# Fitting a helical minibinder to a bacterial aminotransferase

A protein surface that mixes oily and polar groups poses a chemical problem. Covering the oily groups releases water favorably, but each polar group buried along with them needs a replacement partner. Our target, a bacterial aminotransferase class I/classII domain-containing protein, presented such a surface to a 64-residue minibinder. Structures and outcomes alike were computed, with each mutant judged by comparing predicted interfaces, and nothing was measured.

Target sequence: MEFIDLSSQQKLIRDKIETNIKKVLDHGKYIMGPEVKELEEKLADFVGVKYAIGCSSGTDALLMSLMSYDVGYGDYIITTSFTFIATAEVISLLGAKPIFVDIDERTYNIDPDRIEDFLKDPIDPVTNKVIDLDKIKGIIPVDIFGLPTNYDKINEIAKRYNLFVVEDAAQSFGAEYKGKKACSLSDIGCTSFFPAKPLGCYGDGGMVFTDDEDIAADNCL

Starting binder: GPSEESSEEAYERLREAVLLLHETARRGENIIEAMELLHEAGDYFIENGFSNKEIRRYVLSVLQ

Structure prediction before any mutation:
Amino acid sequence: MEFIDLSSQQKLIRDKIETNIKKVLDHGKYIMGPEVKELEEKLADFVGVKYAIGCSSGTDALLMSLMSYDVGYGDYIITTSFTFIATAEVISLLGAKPIFVDIDERTYNIDPDRIEDFLKDPIDPVTNKVIDLDKIKGIIPVDIFGLPTNYDKINEIAKRYNLFVVEDAAQSFGAEYKGKKACSLSDIGCTSFFPAKPLGCYGDGGMVFTDDEDIAADNCL
Amino acid sequence: GPSEESSEEAYERLREAVLLLHETARRGENIIEAMELLHEAGDYFIENGFSNKEIRRYVLSVLQ
């Protein structure tokens, strides 16, 4: 996966992230060393949330986030029809089913109206059976092309239906929505540090962002 | 279904579905069939009272 070309602020943050990742690799303490903790603290501060928890990939960040809500067999997770295979894989690995809703054609981000259309008449598209609303657990909006989605509307809908929201900000880290940073826009933010350039010498990395102390504790494993 | 015959067979079926989903996803191929197989492979465990945490621990261990 290649980096999305973002604003000048994104470029500056990317440079700092790459520098800190290199320090972790040089230090030889890849996951739980002191340099990883420093990176977590700096990124939590940058995003404007209380906790940032590093992990091995953006896919693992999504997986850890759903696990913190005990997502499993019998559950349904709403996501966009225009998403990466990894999102659907993560939902399915936990035993849950993805519900794919259409995008807003102007932004390619999930359309909040299509989310609410589904919630008003929730039918399993494979079985054609009515889904009990309490089996629909959350929404994973994906911030496509560096653009955060309409989190005001998504969060409002999620509150009415008692759903969690996990922001997939793999392509939007550093972007802002109405003055707030990506990864701080809902219950959990997830990002990936999969660089397009020679940072591939590290492989992948990911981060989970939240203000919730219990979610942060669950994700520290 | 016929996949409910023993606990050993149920674990093997779940393991195979997990590996199929993961390998198909890594190849960038259509994962819909693999997702359905994985969901079906969980039936034995749900019917026998396994918790989501118990099932996912096994599933994730397959990928380690």

Below, residues numbered above 64 belong to the target and the rest to the binder. The exception is Leu63, which occurs in both and is identified each time.

At the start, the binder's first helix laid Leu21 against Glu89, Ser92 and Leu93, while His22 hydrogen-bonded to Glu89. The second helix ran from Ile85 past Ser92 to Tyr73. The third covered Met67, Leu93, Leu94 and target Leu63, with Arg56 forming a salt bridge to Asp70. Each mutant was compared with its parent, the best design up to that point.

## The Ala88 surface and the Tyr73 loop

The first mutant, Met35Lys with Leu60Met, was a much poorer predicted binder. Met35 had rested on Ala88, Ser92 and Pro98, and Leu60 on Met67 and target Leu63. The mutant could not be placed reliably, so its contacts were unknown. Burying lysine's charge on a largely nonpolar surface may have been costly.

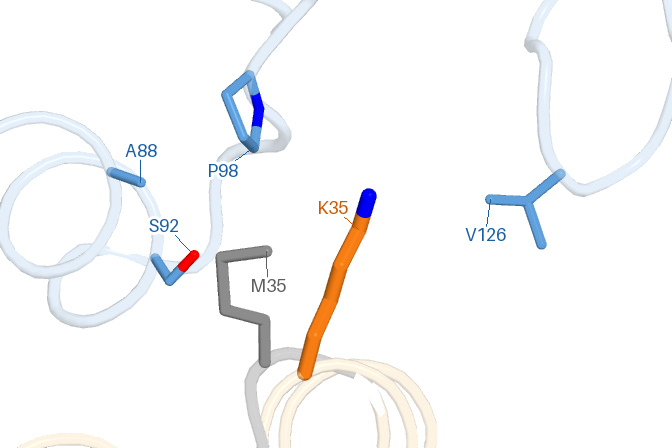
Met35Lys laid onto the parent's pose near Ala88, Ser92 and Pro98, with the old side chain gray, the new one orange and target residues blue. Only one of the repeated predictions is pictured each time, with dashes for its possible hydrogen bonds; a bond that most other predictions lack is treated as absent in the text.

Asn52Pro with Ile55Leu gave a better predicted binder and became the parent. Asn52 had touched Gly72 and hydrogen-bonded to the Tyr73 backbone, while Ile55 had no consistent partner. Now Pro52 and Leu55 both lay against Tyr73, as did Asp43. His39 and Arg56 gained hydrogen bonds to the backbones of Ala96 and Val71, respectively, although Arg56 left Met67. Enclosing the aromatic ring plausibly outweighed the lost asparagine bond, but neither mutation could be credited alone.

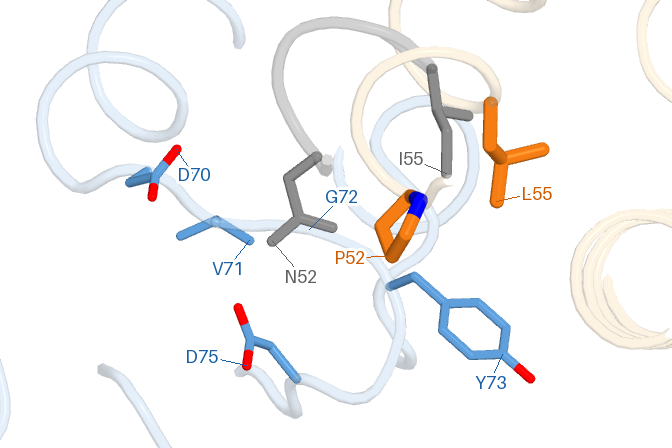
Asn52Pro and Ile55Leu beside target Val71, Gly72 and Tyr73.

Combining Glu12Arg and Gly42Asp produced a far poorer predicted binder, with no dependable pose. Glu12 had made no regular contact with the target, and Gly42 had just grazed Tyr73. A side chain added so near the ring may have lacked room, though the charge reversal at position 12 could also have mattered.

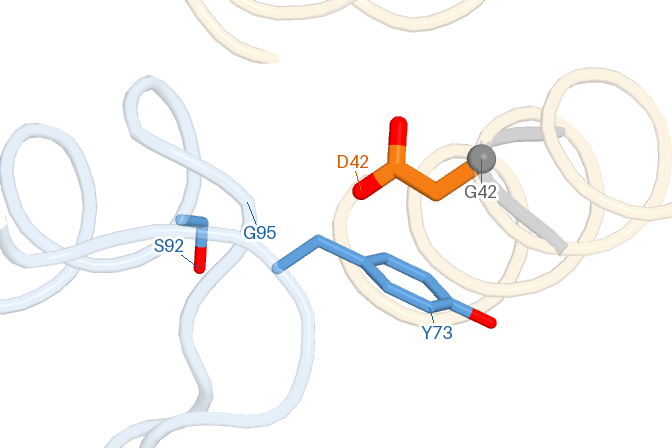
Gly42Asp laid onto the parent's pose near target Tyr73, Ser92 and Gly95.

## The Ile85 and Met67 patches

The Ile31Lys, Leu60Ile mutant was a much poorer predicted binder. Ile31 had covered Ile85 and Ala88, neither of which could offer lysine a countercharge. Isoleucine at 60 kept the hydrocarbon character that suited Met67 but moved the branch nearer the backbone. Without a trustworthy pose, either mutation remained suspect.

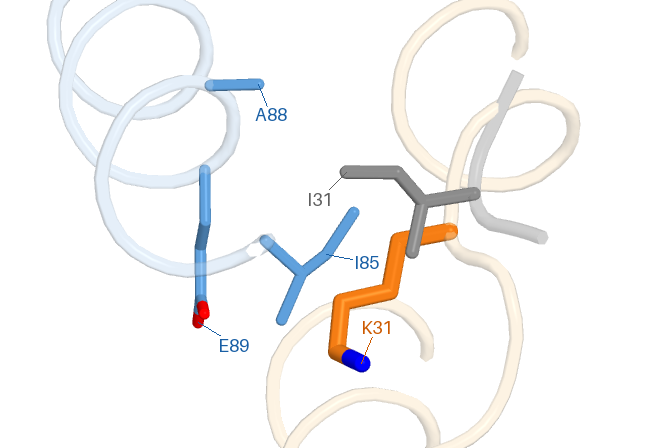
Ile31Lys with target Ile85, Ala88 and Glu89.

Leu38Met and Leu60Gln together made a poorer predicted binder. Met38 preserved leucine's contacts with Ser92 and Leu93, whereas Gln60 kept Met67 but lost target Leu63. Arg56 moved its backbone hydrogen bond from Val71 to Met67, and Leu21 and Ile31 gained contacts with Ser92 and Glu89, respectively. Thinner coverage of the oily patch was a possible cause.

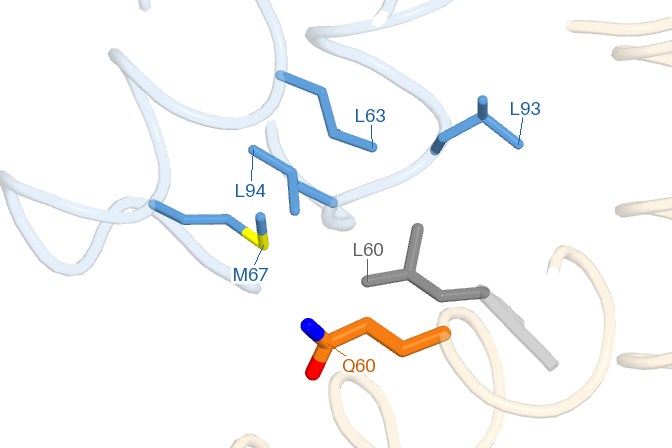
Leu60Gln among target Leu63, Met67, Leu93 and Leu94.

## Along the second helix

With Glu29Met and Asp43Met, the design was a far poorer predicted binder. Glu29, in a loop, had only brushed Ile85, but Asp43 had both lain against Tyr73 and hydrogen-bonded to it. No reliable pose emerged. Methionine is a weak substitute for a carboxylate as a hydrogen-bond acceptor, which may have contributed.

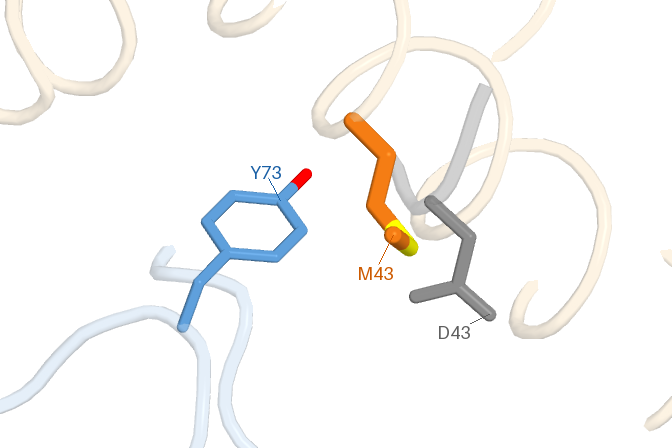
Asp43Met next to target Tyr73.

Ile31Leu paired with Ile46Gln also yielded a much poorer predicted binder. The first mutation reshaped the side chain that had covered Ile85 and Ala88, and the second put an amide where hydrocarbon had met Tyr73. Either could have loosened the fit, but the mutant's placement was too uncertain to tell.

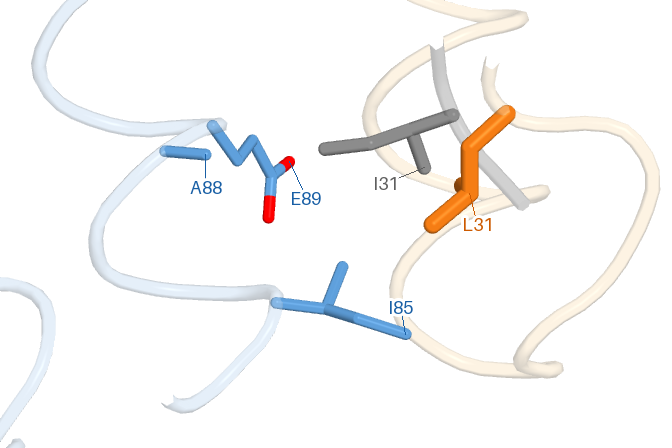
Ile31Leu laid onto the parent's pose near target Ile85, Ala88 and Glu89.

Glu36Leu with Arg56Lys was a better predicted binder and took over as parent. Glu36 had scarcely reached Val126, whereas Leu36 settled against it, pairing two nonpolar side chains. Lys56 retained arginine's salt bridge to Asp70, hydrogen bond to the Val71 backbone and contact with Leu94. Met35 lost touch with Ser92. The added hydrophobic contact was a reasonable explanation, although the mutations were not tested separately.

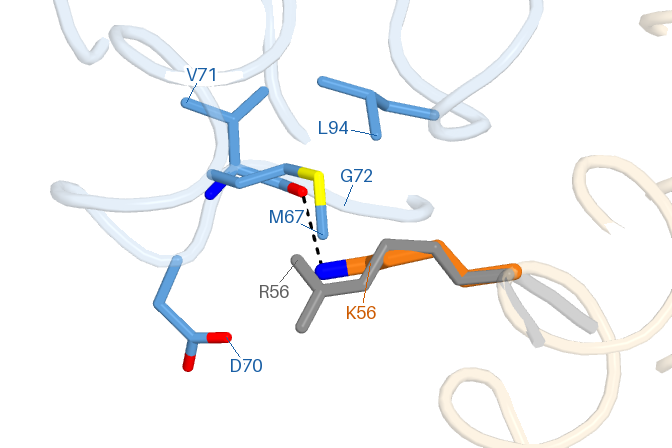
Arg56Lys with target Asp70, Val71 and Leu94.

Introducing Glu29Leu and Gly42Ala left a far poorer predicted binder. Leu29 only skimmed Ile85, as glutamate had. Ala42 pressed against Tyr73 more fully than glycine, while His39 lost its hydrogen bond to the Ala96 backbone. Even a methyl group may have nudged the helix away, consistent with the earlier aspartate mutant, but the contacts did not clearly account for so large a decline.

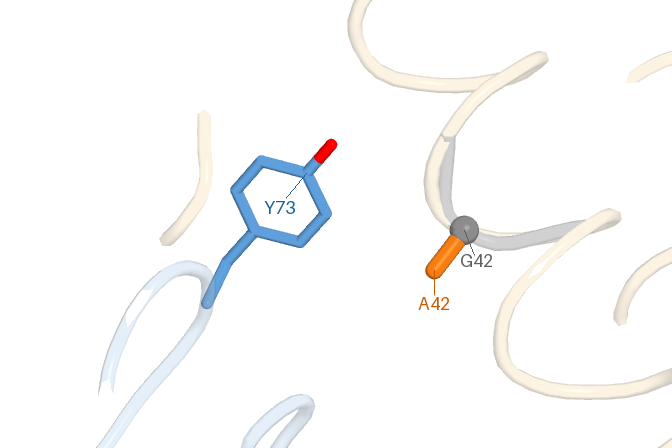
Gly42Ala beside target Tyr73.

## Around Met67, Pro98 and Tyr73

The mutant carrying Glu29Met and Leu60Phe was a much poorer predicted binder and had no credible pose. A rigid ring may have fitted badly where leucine had met Met67 and target Leu63. However, this was another unfavorable mutant lacking Glu29, whose marginal contact with Ile85 offered little explanation.

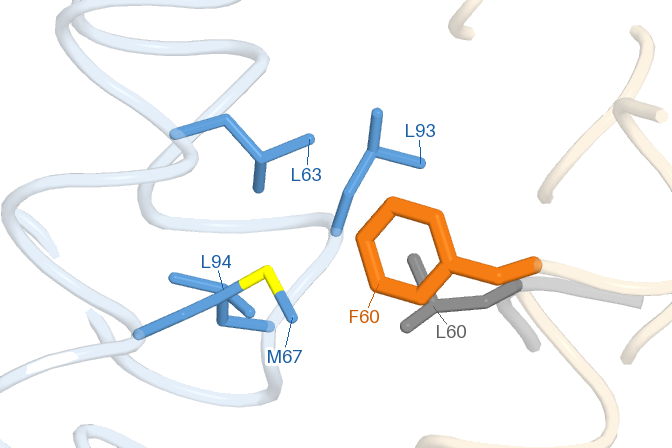
Leu60Phe among target Leu63, Met67, Leu93 and Leu94.

Met35Ile plus Ile46Met gave a poorer predicted binder. In this parent, Met35 reached Ala88, Pro98 and Phe100, but the shorter, branched isoleucine touched Ala88 and Ser92. Met46 stayed on Tyr73, although Asp43 no longer nestled against that ring and His39 lost a hydrogen bond to Ser92. Position 35 appeared to need reach as well as nonpolar character.

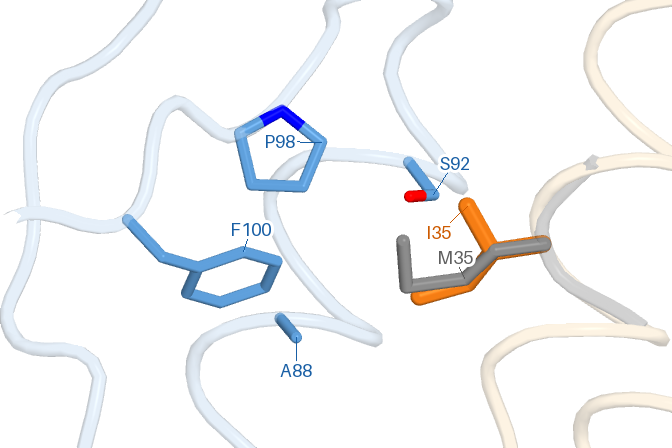
Met35Ile with target Ala88, Ser92, Pro98 and Phe100.

A far poorer predicted binder came from Asp43Tyr and Leu60Tyr. Bulky rings replaced both the compact hydrogen-bond partner of Tyr73 and the leucine lying on Met67 and target Leu63. Crowding was conceivable at either site, but no pose was firm enough to show it.

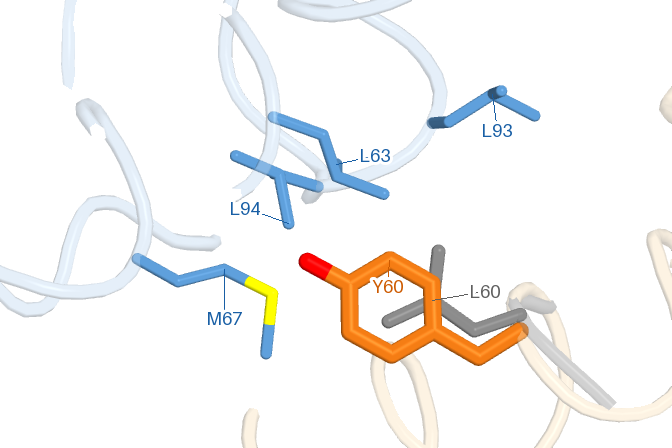
Leu60Tyr laid onto the parent's pose near target Leu63, Met67, Leu93 and Leu94.

Val18Phe with Asp43Ser was likewise a much poorer predicted binder, with unresolved contacts. Val18 had been at the fringe of Leu93, where phenylalanine added considerable bulk. Serine can form hydrogen bonds, but it is shorter than aspartate and uncharged, so it may not have engaged Tyr73 in the same way.

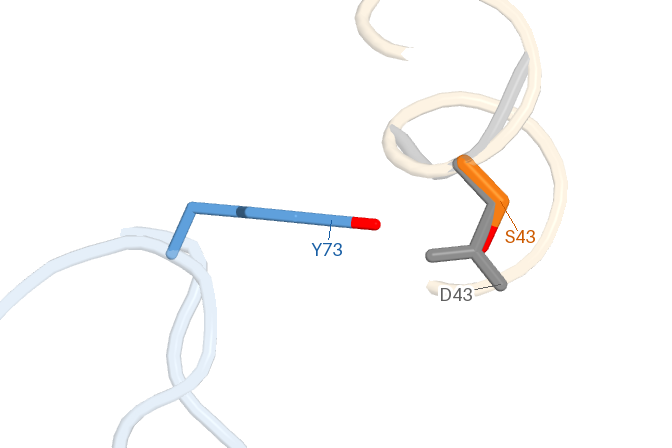
Asp43Ser laid onto the parent's pose beside target Tyr73.

Making Glu29Val and Pro52Phe resulted in a far poorer predicted binder that could not be positioned reliably. Pro52 had fitted against Tyr73, and its small ring also restrained the backbone near the beginning of the third helix. Phenylalanine supplied neither that shape nor that restraint. Once again, the loss of Glu29 near Ile85 clouded the interpretation.

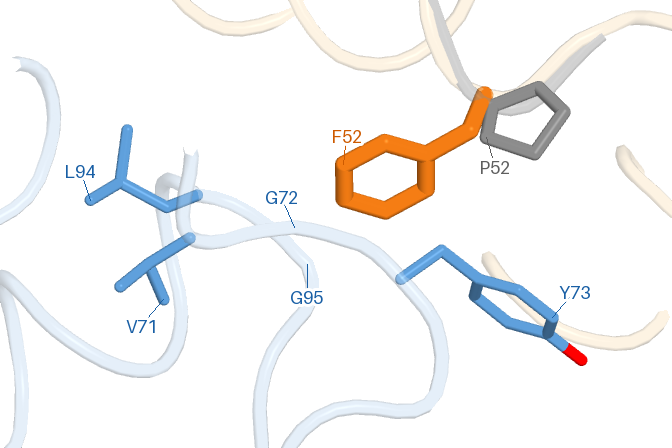
Pro52Phe laid onto the parent's pose near target Gly72, Tyr73 and Leu94.

## The Ser92 and Leu93 surface

Met35Gln and Leu38Tyr made the design a much poorer predicted binder. Glutamine offered length but brought a polar tip to the site bounded by Ala88, Pro98 and Phe100. Tyrosine demanded more space than the leucine that had covered Ser92 and Leu93. Both explanations remained inferences, since the new pose was uncertain.

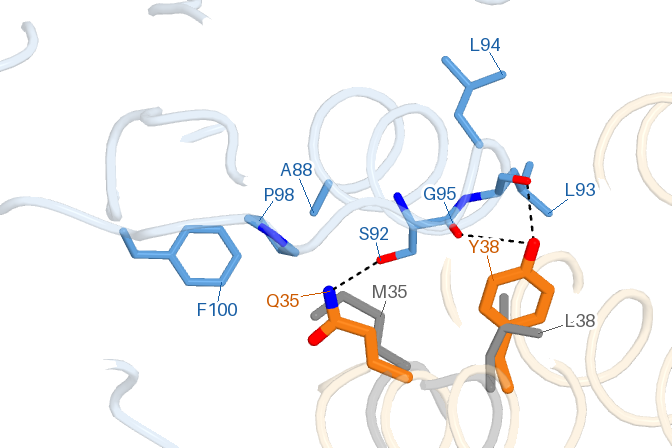
Met35Gln and Leu38Tyr with target Ala88, Ser92, Leu93, Pro98 and Phe100.

The Val59Arg, Leu60Glu mutant was a far poorer predicted binder, again without a dependable pose. Val59 had contacted Leu93, and Leu60 had contacted Met67 and target Leu63. Charged groups are expensive to strip of water, and this nonpolar patch probably offered little in return.

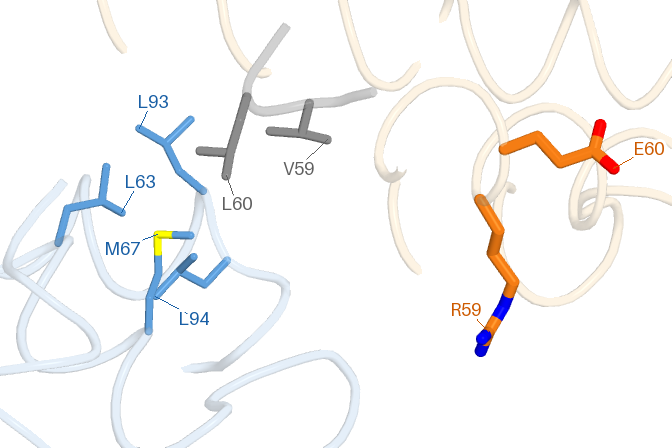
Val59Arg and Leu60Glu laid onto the parent's pose near target Leu63, Met67, Leu93 and Leu94.

Leu38Ile combined with Leu55Lys was a much poorer predicted binder. Isoleucine changed the branching of the side chain facing Ser92 and Leu93, while lysine put a charge where leucine had helped cover Tyr73. No convincing placement was found, so the effects of shape and charge could not be separated.

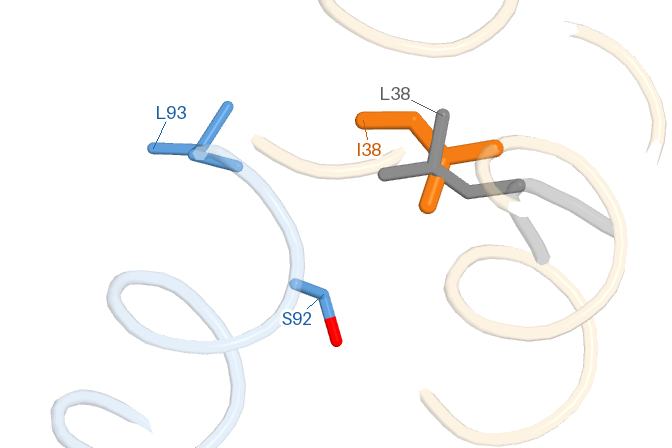
Leu38Ile beside target Ser92 and Leu93.

Phe50Gly with Val59Ser gave a better predicted binder and was kept. Neither residue at loop position 50 engaged the target consistently, and Ser59 only grazed Leu93, which valine had covered. Val18 now lay against Leu93 and Leu60 reached Leu94, while Ile31 and Met35 left Ala88 and Leu38 left Leu93. Smaller side chains may have let the helices resettle, but these exchanges did not clearly explain the gain.

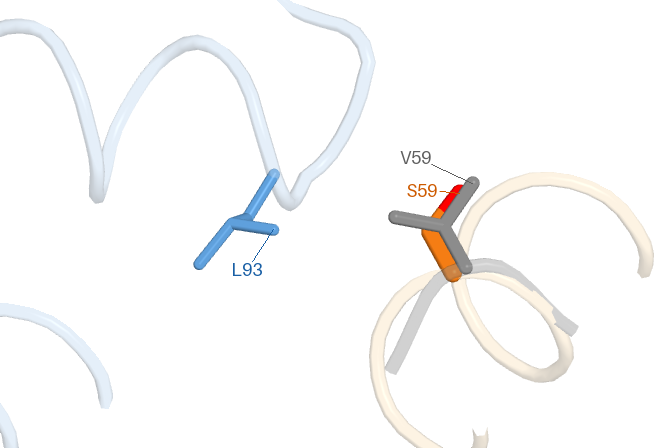
Val59Ser next to target Leu93.

## The whole interface

This last mutant was the best design overall. It carried Glu36Leu, Phe50Gly, Asn52Pro, Ile55Leu, Arg56Lys and Val59Ser, and it was a far better predicted binder than the starting design, with a confidently modelled interface.

Final binder: GPSEESSEEAYERLREAVLLLHETARRGENIIEAMLLLHEAGDYFIENGGSPKELKRYSLSVLQ

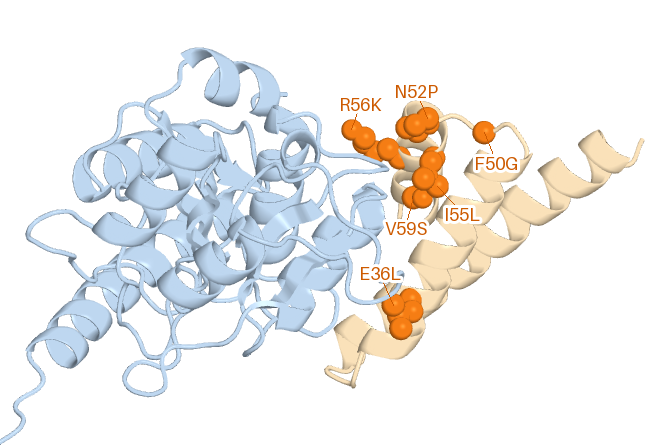
The final complex, with the target pale blue, the binder pale orange and side chains that differ from the start shown as orange spheres.

Because mutations came in pairs, the lessons for individual positions are provisional. The predictions favored surrounding Tyr73 with nonpolar Ile46, Pro52 and Leu55, with Asp43 as its hydrogen-bond partner and glycine leaving room at 42. They favored leucine at 60 over Met67, Leu93, Leu94 and target Leu63, with Val18 and binder Leu63 also covering Leu93. Along the second helix, they favored Ile31 on Phe84 and Ile85, a long nonpolar Met35 reaching Pro98 and Phe100, and Leu38 on Ser92. Leucine at 36 accompanied a gain, though its Val126 contact was not evident in the final interface.

Polar groups in the best design had defined partners: His22 with Glu89, His39 with Ser92, and a positive side chain at 56 with Asp70 and the Val71 backbone. Position 59 tolerated a small polar residue, at least alongside Gly50.

The predictions disfavored mutants with charges at 31, 35, 55, 59 or 60, aromatic bulk at 18, 38, 43, 52 or 60, any tested side chain at 42, or a nonpolar replacement for Glu29. Even swaps between leucine and isoleucine at 31, 38 and 60 appeared only in much poorer predicted binders, suggesting that this surface favors a close match in shape as well as hydrophobicity.